# Mutations in a minibinder against a Parapedobacter DUF2383 domain-containing protein

Target sequence: MENLNITMECLHDLVAFHTERIKGYETLLTALPPESQHLTTLFDAFIKQSVDMKAELLGAAGAVWGAGEKQAQQQGKFGLAWSVVKAVFSSRMPTYPLEKCKSGENALLIAYHSIEGTEGLHPSVRTLVNRQKREVIDARDWIVPFERRGTPPSHRQLATVS

Starting binder sequence: DELKRKFFEKLFNAFTSLIYEFLEKNGDDEKAQEKFLKILEAFDKGDFSFEDLLKLIDEEIKDSDPEIKEFLEKFRKAVKEAEKEYEEEKKKKQ

Computed backbone of the complex, before any changes:
């Protein structure tokens, strides 16, 4: 049923996708124009999310194989997901920071879909991947206030008003 | 042109969102992936053209299974709406 090689390939690919997500947001942060400086909070939150999720994935990889971060480069290729990630962060793409953020989050979800559907995942890794995917989906709500020029909505989930 | 880049980024966002929606509904599909990659190449050209993108979409529709055709028609609609909005905003800046 489960396949340790397939499980490790999936874990390494997700670690690599989060590495690219962090790198992408760090790049955006260093080049933010003055009118977009309010996006710093949003991008920092996505970086922190990826740092935490990457640590969880590396921990799971260690538990399954006893392997470290070096194993993250072992496979490195899920065709469509990697093609979308590369396109998001290509220097040939015209860039608006918030639209690039949305496209990057879509790319990450495409990656999670591909891995979530993989046969032979260790059950504990499938549970982790499913939870992380749900958290990434939910985190898209963080973008909504910044679409309105950084003015937070009066939603309970933002804890600005009861 | 900066205005054209704005709509290019919006279309790329729409495209990637539609890919995710397709995968969640239909699962992995090798024929769909091939068409997604062809459209991704259009975004990577460095010179954006609504006309070229619409032409590519129309070519890819011809041999597509129904679920892939539905995807392509949704994206085609998004491209045409973006072109209309681009032309309207372009007039305002004149």
């Amino acid at each position: 049923m489960e396949n340790l090689n397939i499980t490790m390939e999936c874990l390494h690919d997700l670690v690599a996708f989060h590495t690219e997500r962090i790198k992408g947001y760090e790049t955006l942060l260093t080049a933010l124009p003055p009118e977009s400086q309010h996006l710093t909070t949003l991008f920092d939150a996505f970086i922190k999310q990826s740092v935490d999720m990457k640590a969880e994935l590396l921990g799971a990889a260690g538990a399954v194989w006893g392997a470290g971060e070096k194993q993250a480069q072992q496979q490195g290729k899920f065709g469509l997901a990697w093609s979308v990630v590369k396109a998001v962060f290509s220097s040939r793409m015209p860039t608006y920071p918030l639209e690039k953020c949305k496209s990057g989050e879509n790319a990450l979800l495409i990656a999670y879909h591909s891995i979530e559907g993989t046969e032979g995942l260790h059950p504990s890794v499938r549970t982790l991947v499913n939870r992380q995917k749900r958290e990434v989906i939910d985190a898209r709500d963080w973008i909504v206030p910044f679409e309105r020029r950084g003015t937070p909505p009066s939603h309970r989930q933002l804890a600005t008003v009861s | 042109d900066e205005l054209k880049r704005k709509f290019f980024e919006k279309l790329f966002n729409a495209f990637t969102s539609l890919i995710y929606e397709f995968l969640e509904k239909n699962g992995d599909d090798e024929k769909a992936q091939e068409k997604f990659l062809k459209i991704l190449e259009a975004f990577d050209k460095g010179d954006f053209s609504f006309e070229d993108l619409l032409k590519l979409i129309d070519e890819e529709i011809k041999d597509s299974d129904p679920e892939i055709k539905e995807f392509l028609e949704k994206f085609r609609k998004a491209v045409k709406e973006a072109e209309k909005e681009y032309e309207e905003e372009k007039k305002k800046k004149q």

All structures and binding outcomes described here were predicted from models of the target–binder complex rather than measured.

## Binder helix 1 near target Lys133

Round 1 mutated binder glutamate 24 to serine. Glu24, in helix 1, formed a hydrogen bond with target His113 and a salt bridge with Lys133, although it also lay near the like-charged Glu116. Computed binding went down. Ser24 only grazed His113, suggesting that the lost interactions were worth more than any relief from charge repulsion. The starting design remained the current lead.

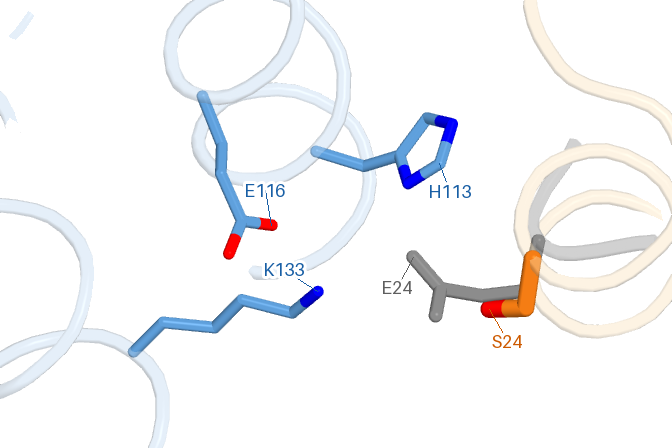
Binder glutamate 24 to serine beside target His113, Glu116 and Lys133, with the old side chain in gray, the new one in orange and target residues in blue. Only one of the repeated predictions is pictured each time, with dashes for its possible hydrogen bonds; some don't hold up in repeat predictions, and the text doesn't count them.

Round 2 changed tyrosine 20 to arginine, one helical turn away. The tyrosine packed against target Leu109, Ile110 and Lys133 and hydrogen-bonded to that lysine. The variant was expected to be a much weaker binder, and it had no reliably modeled position on the target. Arginine probably covered the nonpolar patch less well than an aromatic ring while bringing a positive charge close to Lys133.

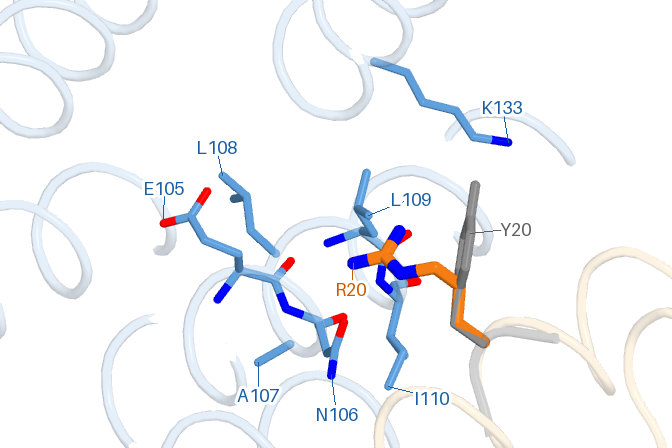
Binder tyrosine 20 to arginine, laid onto the earlier design's pose, near target Asn106, Leu109, Ile110 and Lys133.

## Helix 1 from the Tyr96 loop to His113

In round 3, glutamate 2 was mutated to tyrosine. Glu2, at the start of helix 1, made a hydrogen bond involving the backbone with Tyr96 in a target loop. Computed binding was essentially unchanged, and the mutation was not kept. Tyr2 met Tyr96 only lightly, while binder Arg5 gained packing against target Thr95. This end of the helix appeared to contribute little.

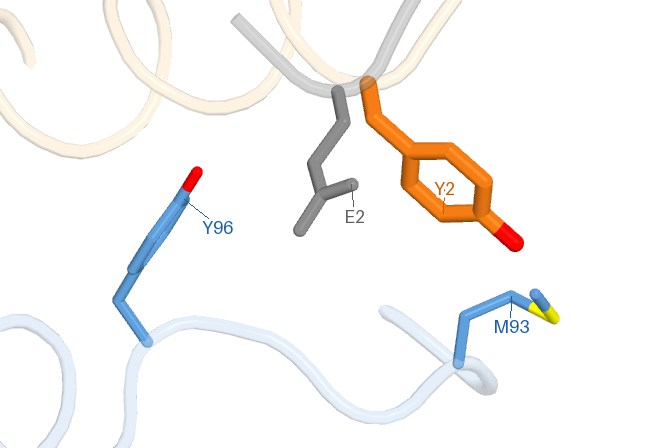
Binder glutamate 2 to tyrosine near target Met93 and Tyr96.

Round 4 combined glutamate 9 to leucine with threonine 16 to asparagine. Glu9 rested against target Tyr96 and Glu99, and Thr16 packed against Val84 and Asn106 and hydrogen-bonded to the latter. Together, the mutations were predicted to destabilize the complex severely. The model gave no trustworthy arrangement of the two proteins. Leucine removed a polar group beside the loop and asparagine replaced a compact, branched side chain, but their effects could not be separated.

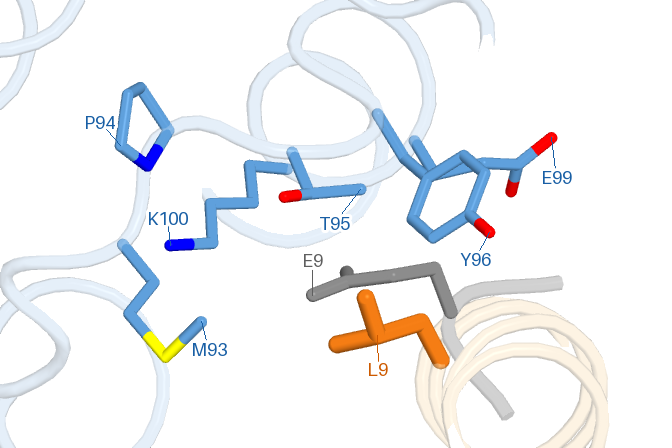
Binder glutamate 9 to leucine among target Met93, Pro94, Thr95, Tyr96, Glu99 and Lys100.

Round 5 replaced lysine 6, which packed against target Tyr96, with tyrosine. Computed binding went up, and this variant became the current lead. Tyr6 kept the Tyr96 contact and also reached Pro152 and Pro153 near the target's C-terminus. A flat, rigid ring plausibly offered these cyclic side chains a better packing surface than a flexible lysine did.

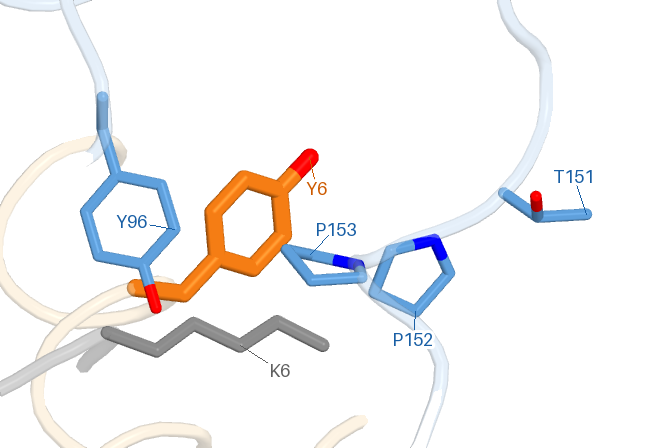
Binder lysine 6 to tyrosine with target Tyr96, Thr151, Pro152 and Pro153.

Round 6 paired phenylalanine 12 to asparagine with glutamate 24 to tyrosine. Phe12 lay against target Ala87, Val88 and Ser103, while Glu24 held its links to His113 and Lys133. The double mutant was expected to bind far more weakly than the current lead. It could not be placed on the target with confidence. Both a nonpolar anchor and a salt-bridging charge had been removed, and either loss could have contributed.

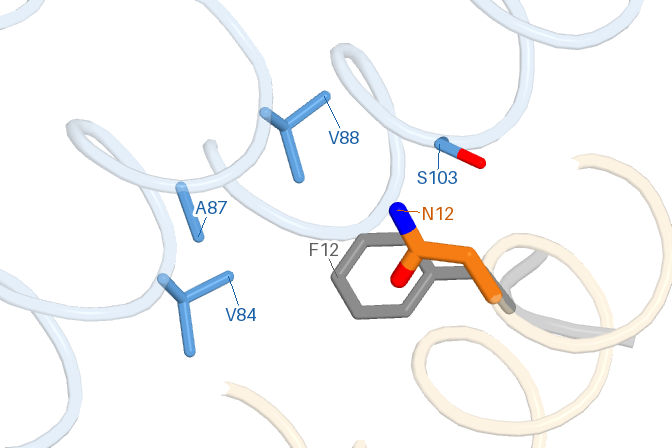
Binder phenylalanine 12 to asparagine near target Val84, Ala87, Val88 and Ser103.

In round 7, tyrosine 6, which contacted target Tyr96, Pro152 and Pro153, was changed to methionine. The prediction was for a weaker binder, so Tyr6 stayed. Met6 retained Tyr96 but neither proline, and a distant hydrogen bond between binder Asp28 and target His113 also disappeared. With both lysine and methionine faring worse than tyrosine, the position seemed to favor a ring over a flexible chain.

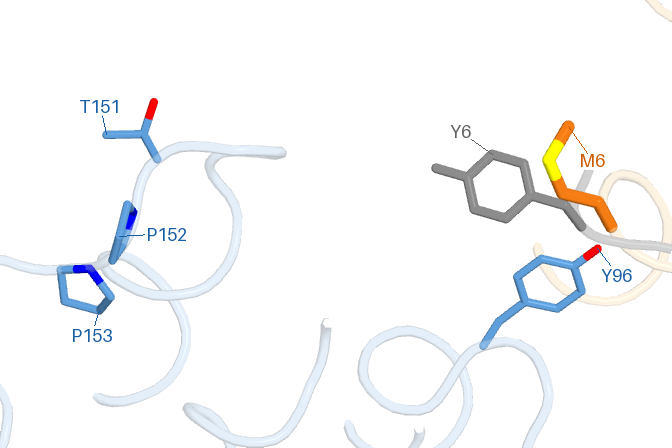
Binder tyrosine 6 to methionine with target Tyr96, Thr151, Pro152 and Pro153.

## The rim of the interface

Round 8 mutated lysine 93 to methionine in binder helix 4, where the lysine brushed target His155. The predicted stability of the complex hardly moved, and the current lead was retained. Met93 of the binder made no lasting contact with the target, which suggested that the original contact had mattered little.

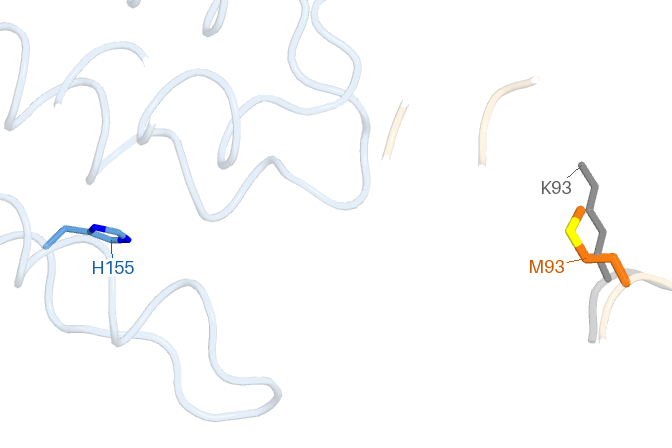
Binder lysine 93 to methionine near target His155.

Round 9 changed arginine 5 to methionine. In the current lead, Arg5 made only glancing contact with target Met93 and Tyr96. Computed binding stayed about level, and the mutation was not carried forward. Met5 skimmed the same residues and Arg92, so it probably buried little new surface. Binder Tyr6 lost its packing against Pro152 and Pro153 without an evident penalty, casting doubt on those prolines as the source of its advantage.

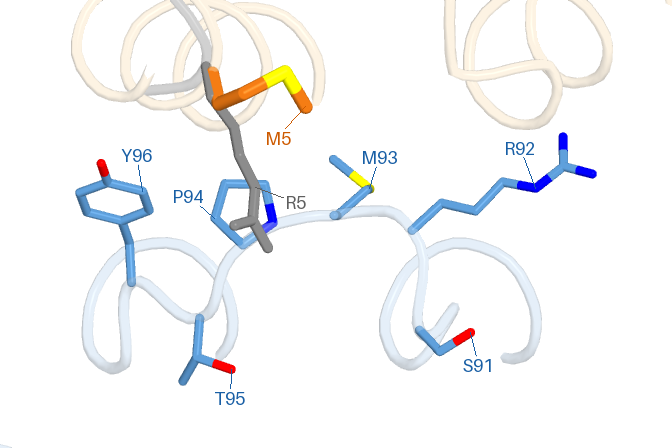
Binder arginine 5 to methionine beside the target loop from Ser91 to Tyr96.

## The central face of helix 1

Round 10 introduced phenylalanine 12 to alanine and glutamate 24 to aspartate. Phe12 had covered target Ala87, Val88 and Ser103, and Glu24 had engaged His113 and Lys133. Computed binding fell sharply. The binder shifted on the target, leaving Ala12 in faint contact with Ser103 and Asp24 with only a backbone hydrogen bond to His113. Binder Glu9 also lost a salt bridge to target Lys100, Asn13 its backbone hydrogen bond with Asn106, and Thr16 its packing against Val84. Alanine was probably too small to replace the ring and aspartate too short to reach Lys133, although neither was tested alone.

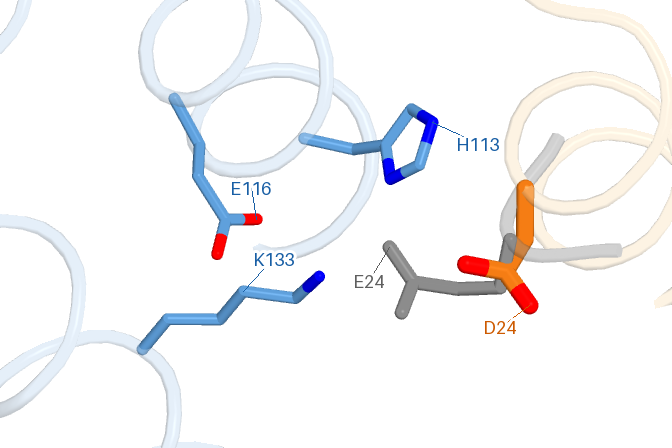
Binder glutamate 24 to aspartate beside target His113, Glu116 and Lys133.

Round 11 mutated threonine 16 to valine, exchanging a hydroxyl for a methyl group. Thr16 packed against target Val84 and Asn106 and hydrogen-bonded to Asn106. The change was predicted to destabilize the complex and was dropped. Val16 preserved the packing but not the hydrogen bond. The backbone hydrogen bond between binder Asn13 and Asn106 was also lost, as was the bond from binder Tyr20 to target Lys133. Because the two side chains have nearly the same shape, the hydroxyl was the likely difference.

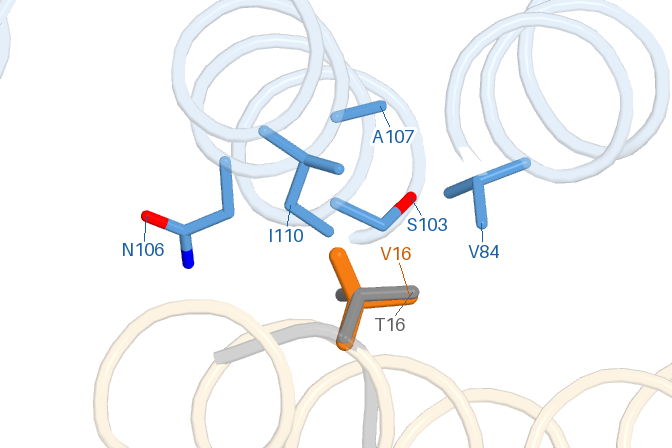
Binder threonine 16 to valine among target Val84, Ser103, Asn106, Ala107 and Ile110.

Round 12 combined asparagine 13 to glutamate with glutamate 89 to tryptophan. Asn13 packed against target Lys102 and made both side-chain and backbone hydrogen bonds with Asn106, whereas Glu89, in helix 4, only just reached Pro152. A much weaker binder was predicted. The binder moved, and neither new residue kept a steady contact. The Glu9 salt bridge to target Lys100 and the Tyr20 hydrogen bond to Lys133 were lost as well. A negative charge near target Glu99 may have been unfavorable, but an effect of the bulky tryptophan could not be excluded.

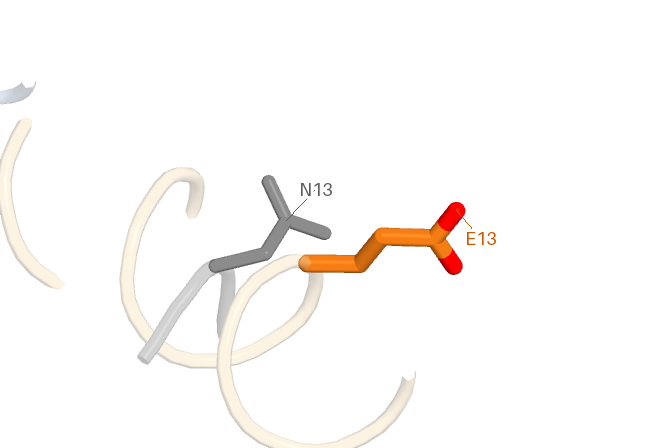
Binder asparagine 13 to glutamate, with the old binder laid onto the new pose and no target residue close enough to be drawn.

## The target's C-terminal segment

In round 13, binder leucine 3 was mutated to phenylalanine. Leu3 lightly touched target Pro152 and Pro153. There was no appreciable change in computed binding, and the current lead stood. Phe3 packed against His155, and binder Lys93 gained a hydrogen bond to the same histidine, while Thr16 lost its contact with target Val84. Either these changes offset each other or none carried much weight.

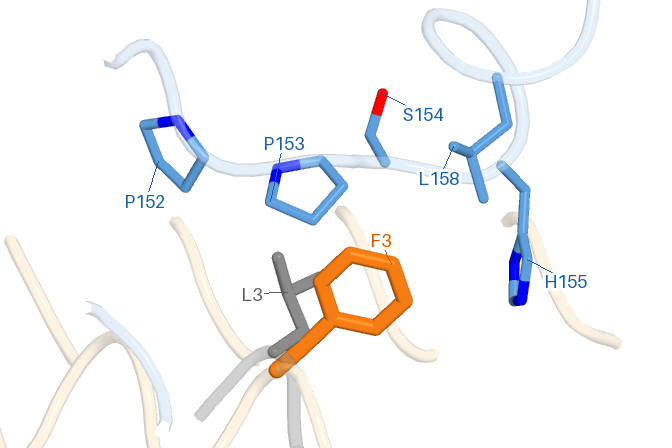
Binder leucine 3 to phenylalanine near target Pro152, Pro153, Ser154, His155 and Leu158.

Round 14 changed binder lysine 93, with its marginal contact to target His155, to tyrosine. The variant was expected to bind about as well as the current lead and was not adopted. Tyr93 packed against His155, while the hydrogen bond between binder Tyr20 and target Lys133 disappeared. As with phenylalanine at position 3, placing a ring on this histidine brought no net predicted gain, possibly because the segment is peripheral and flexible.

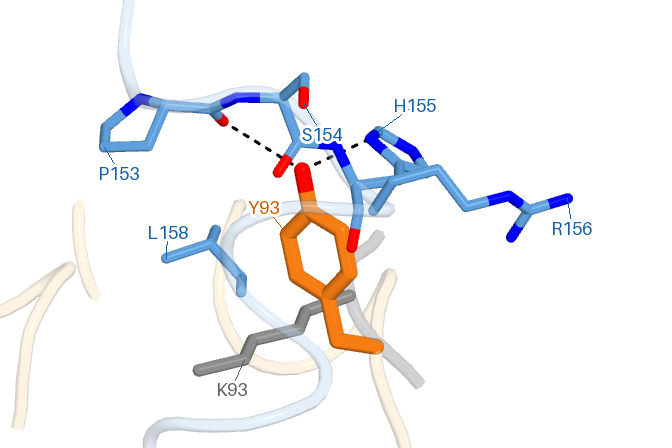
Binder lysine 93 to tyrosine near target Pro153, Ser154, His155, Arg156 and Leu158.

## Helix 1 along target Met93 to Asn106

Round 15 paired arginine 5 to glutamine with asparagine 13 to valine. Arg5 skirted target Met93 and Tyr96, and Asn13 packed against Lys102 and hydrogen-bonded with Asn106. The pair was predicted to stabilize the complex, making this variant the current lead. Gln5 remained as loosely engaged as the arginine. Val13 gave up the side-chain hydrogen bond but kept the backbone one, and it packed against both Glu99 and Lys102.

Elsewhere, binder Glu9 gained packing against target Pro94 and lost its salt bridge to Lys100, while Phe12 lost contact with Ala87 and Thr16 with Val84. A small nonpolar residue may have suited the hydrocarbon portions of Glu99 and Lys102. Removing the positive charge near target Arg92 may also have helped, although methionine at position 5 had made no difference. Neither mutation could be credited alone.

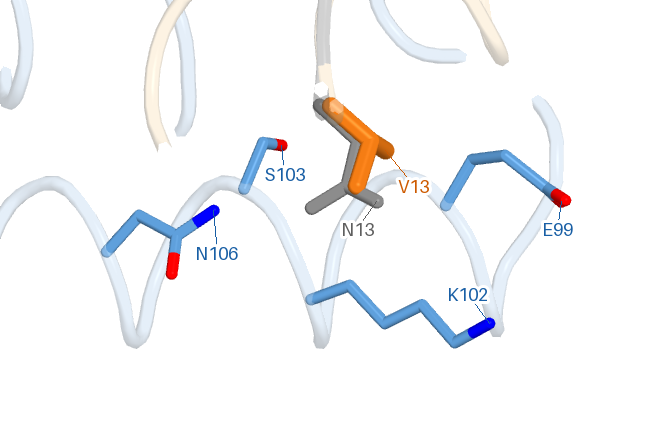
Binder asparagine 13 to valine with target Glu99, Lys102, Ser103 and Asn106.

## The resulting design

The best design overall carried lysine 6 to tyrosine, arginine 5 to glutamine and asparagine 13 to valine. It was expected to be a much stronger binder than the starting design, and its interface was modeled with confidence.

Final binder sequence: DELKQYFFEKLFVAFTSLIYEFLEKNGDDEKAQEKFLKILEAFDKGDFSFEDLLKLIDEEIKDSDPEIKEFLEKFRKAVKEAEKEYEEEKKKKQ

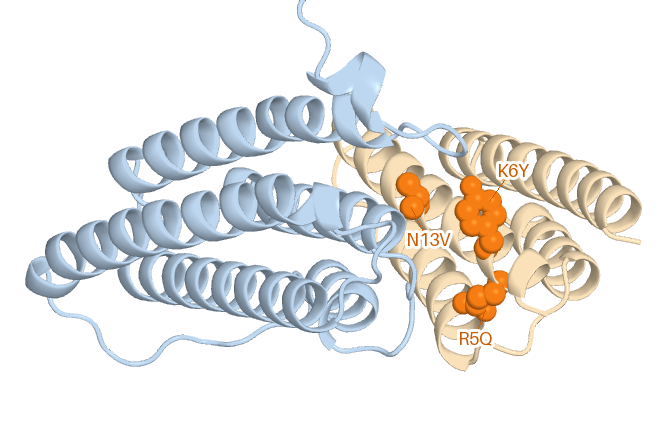
The whole final complex, with the target in pale blue, the binder in pale orange and the side chains that differ from the start as orange spheres.

## What the predictions favor at this site

The predictions favored an interface carried by one face of binder helix 1. Single mutations supported an aromatic residue at position 6 against target Tyr96, threonine at 16 to hydrogen-bond with Asn106, tyrosine at 20 over Leu109 and Ile110, and glutamate at 24 to reach His113 and Lys133. Paired mutations gave less direct support for a large nonpolar residue at 12 near Val88, a small uncharged one at 13 against Glu99 and Lys102, and glutamate at 9, which in the final model hydrogen-bonded with Thr95 and the backbone of the Tyr96 loop.

Other contacts in that model went untested. Binder Lys10 formed a salt bridge with target Glu99, and Ile19 and Leu23 covered Ile110. Helix 2 laid Gln33, Phe36, Leu37, Leu40 and Phe43 along the target surface from Leu80 to Met93.

The predictions argued against a positive charge at position 20, a short side chain at 24, a flexible chain at 6 and loss of the hydroxyl at 16. More tentatively, they disfavored shrinking Phe12 or placing an acid at 13. Single mutations at binder positions 2, 3, 5 and 93 left computed binding about the same, even when they added contacts at the rim.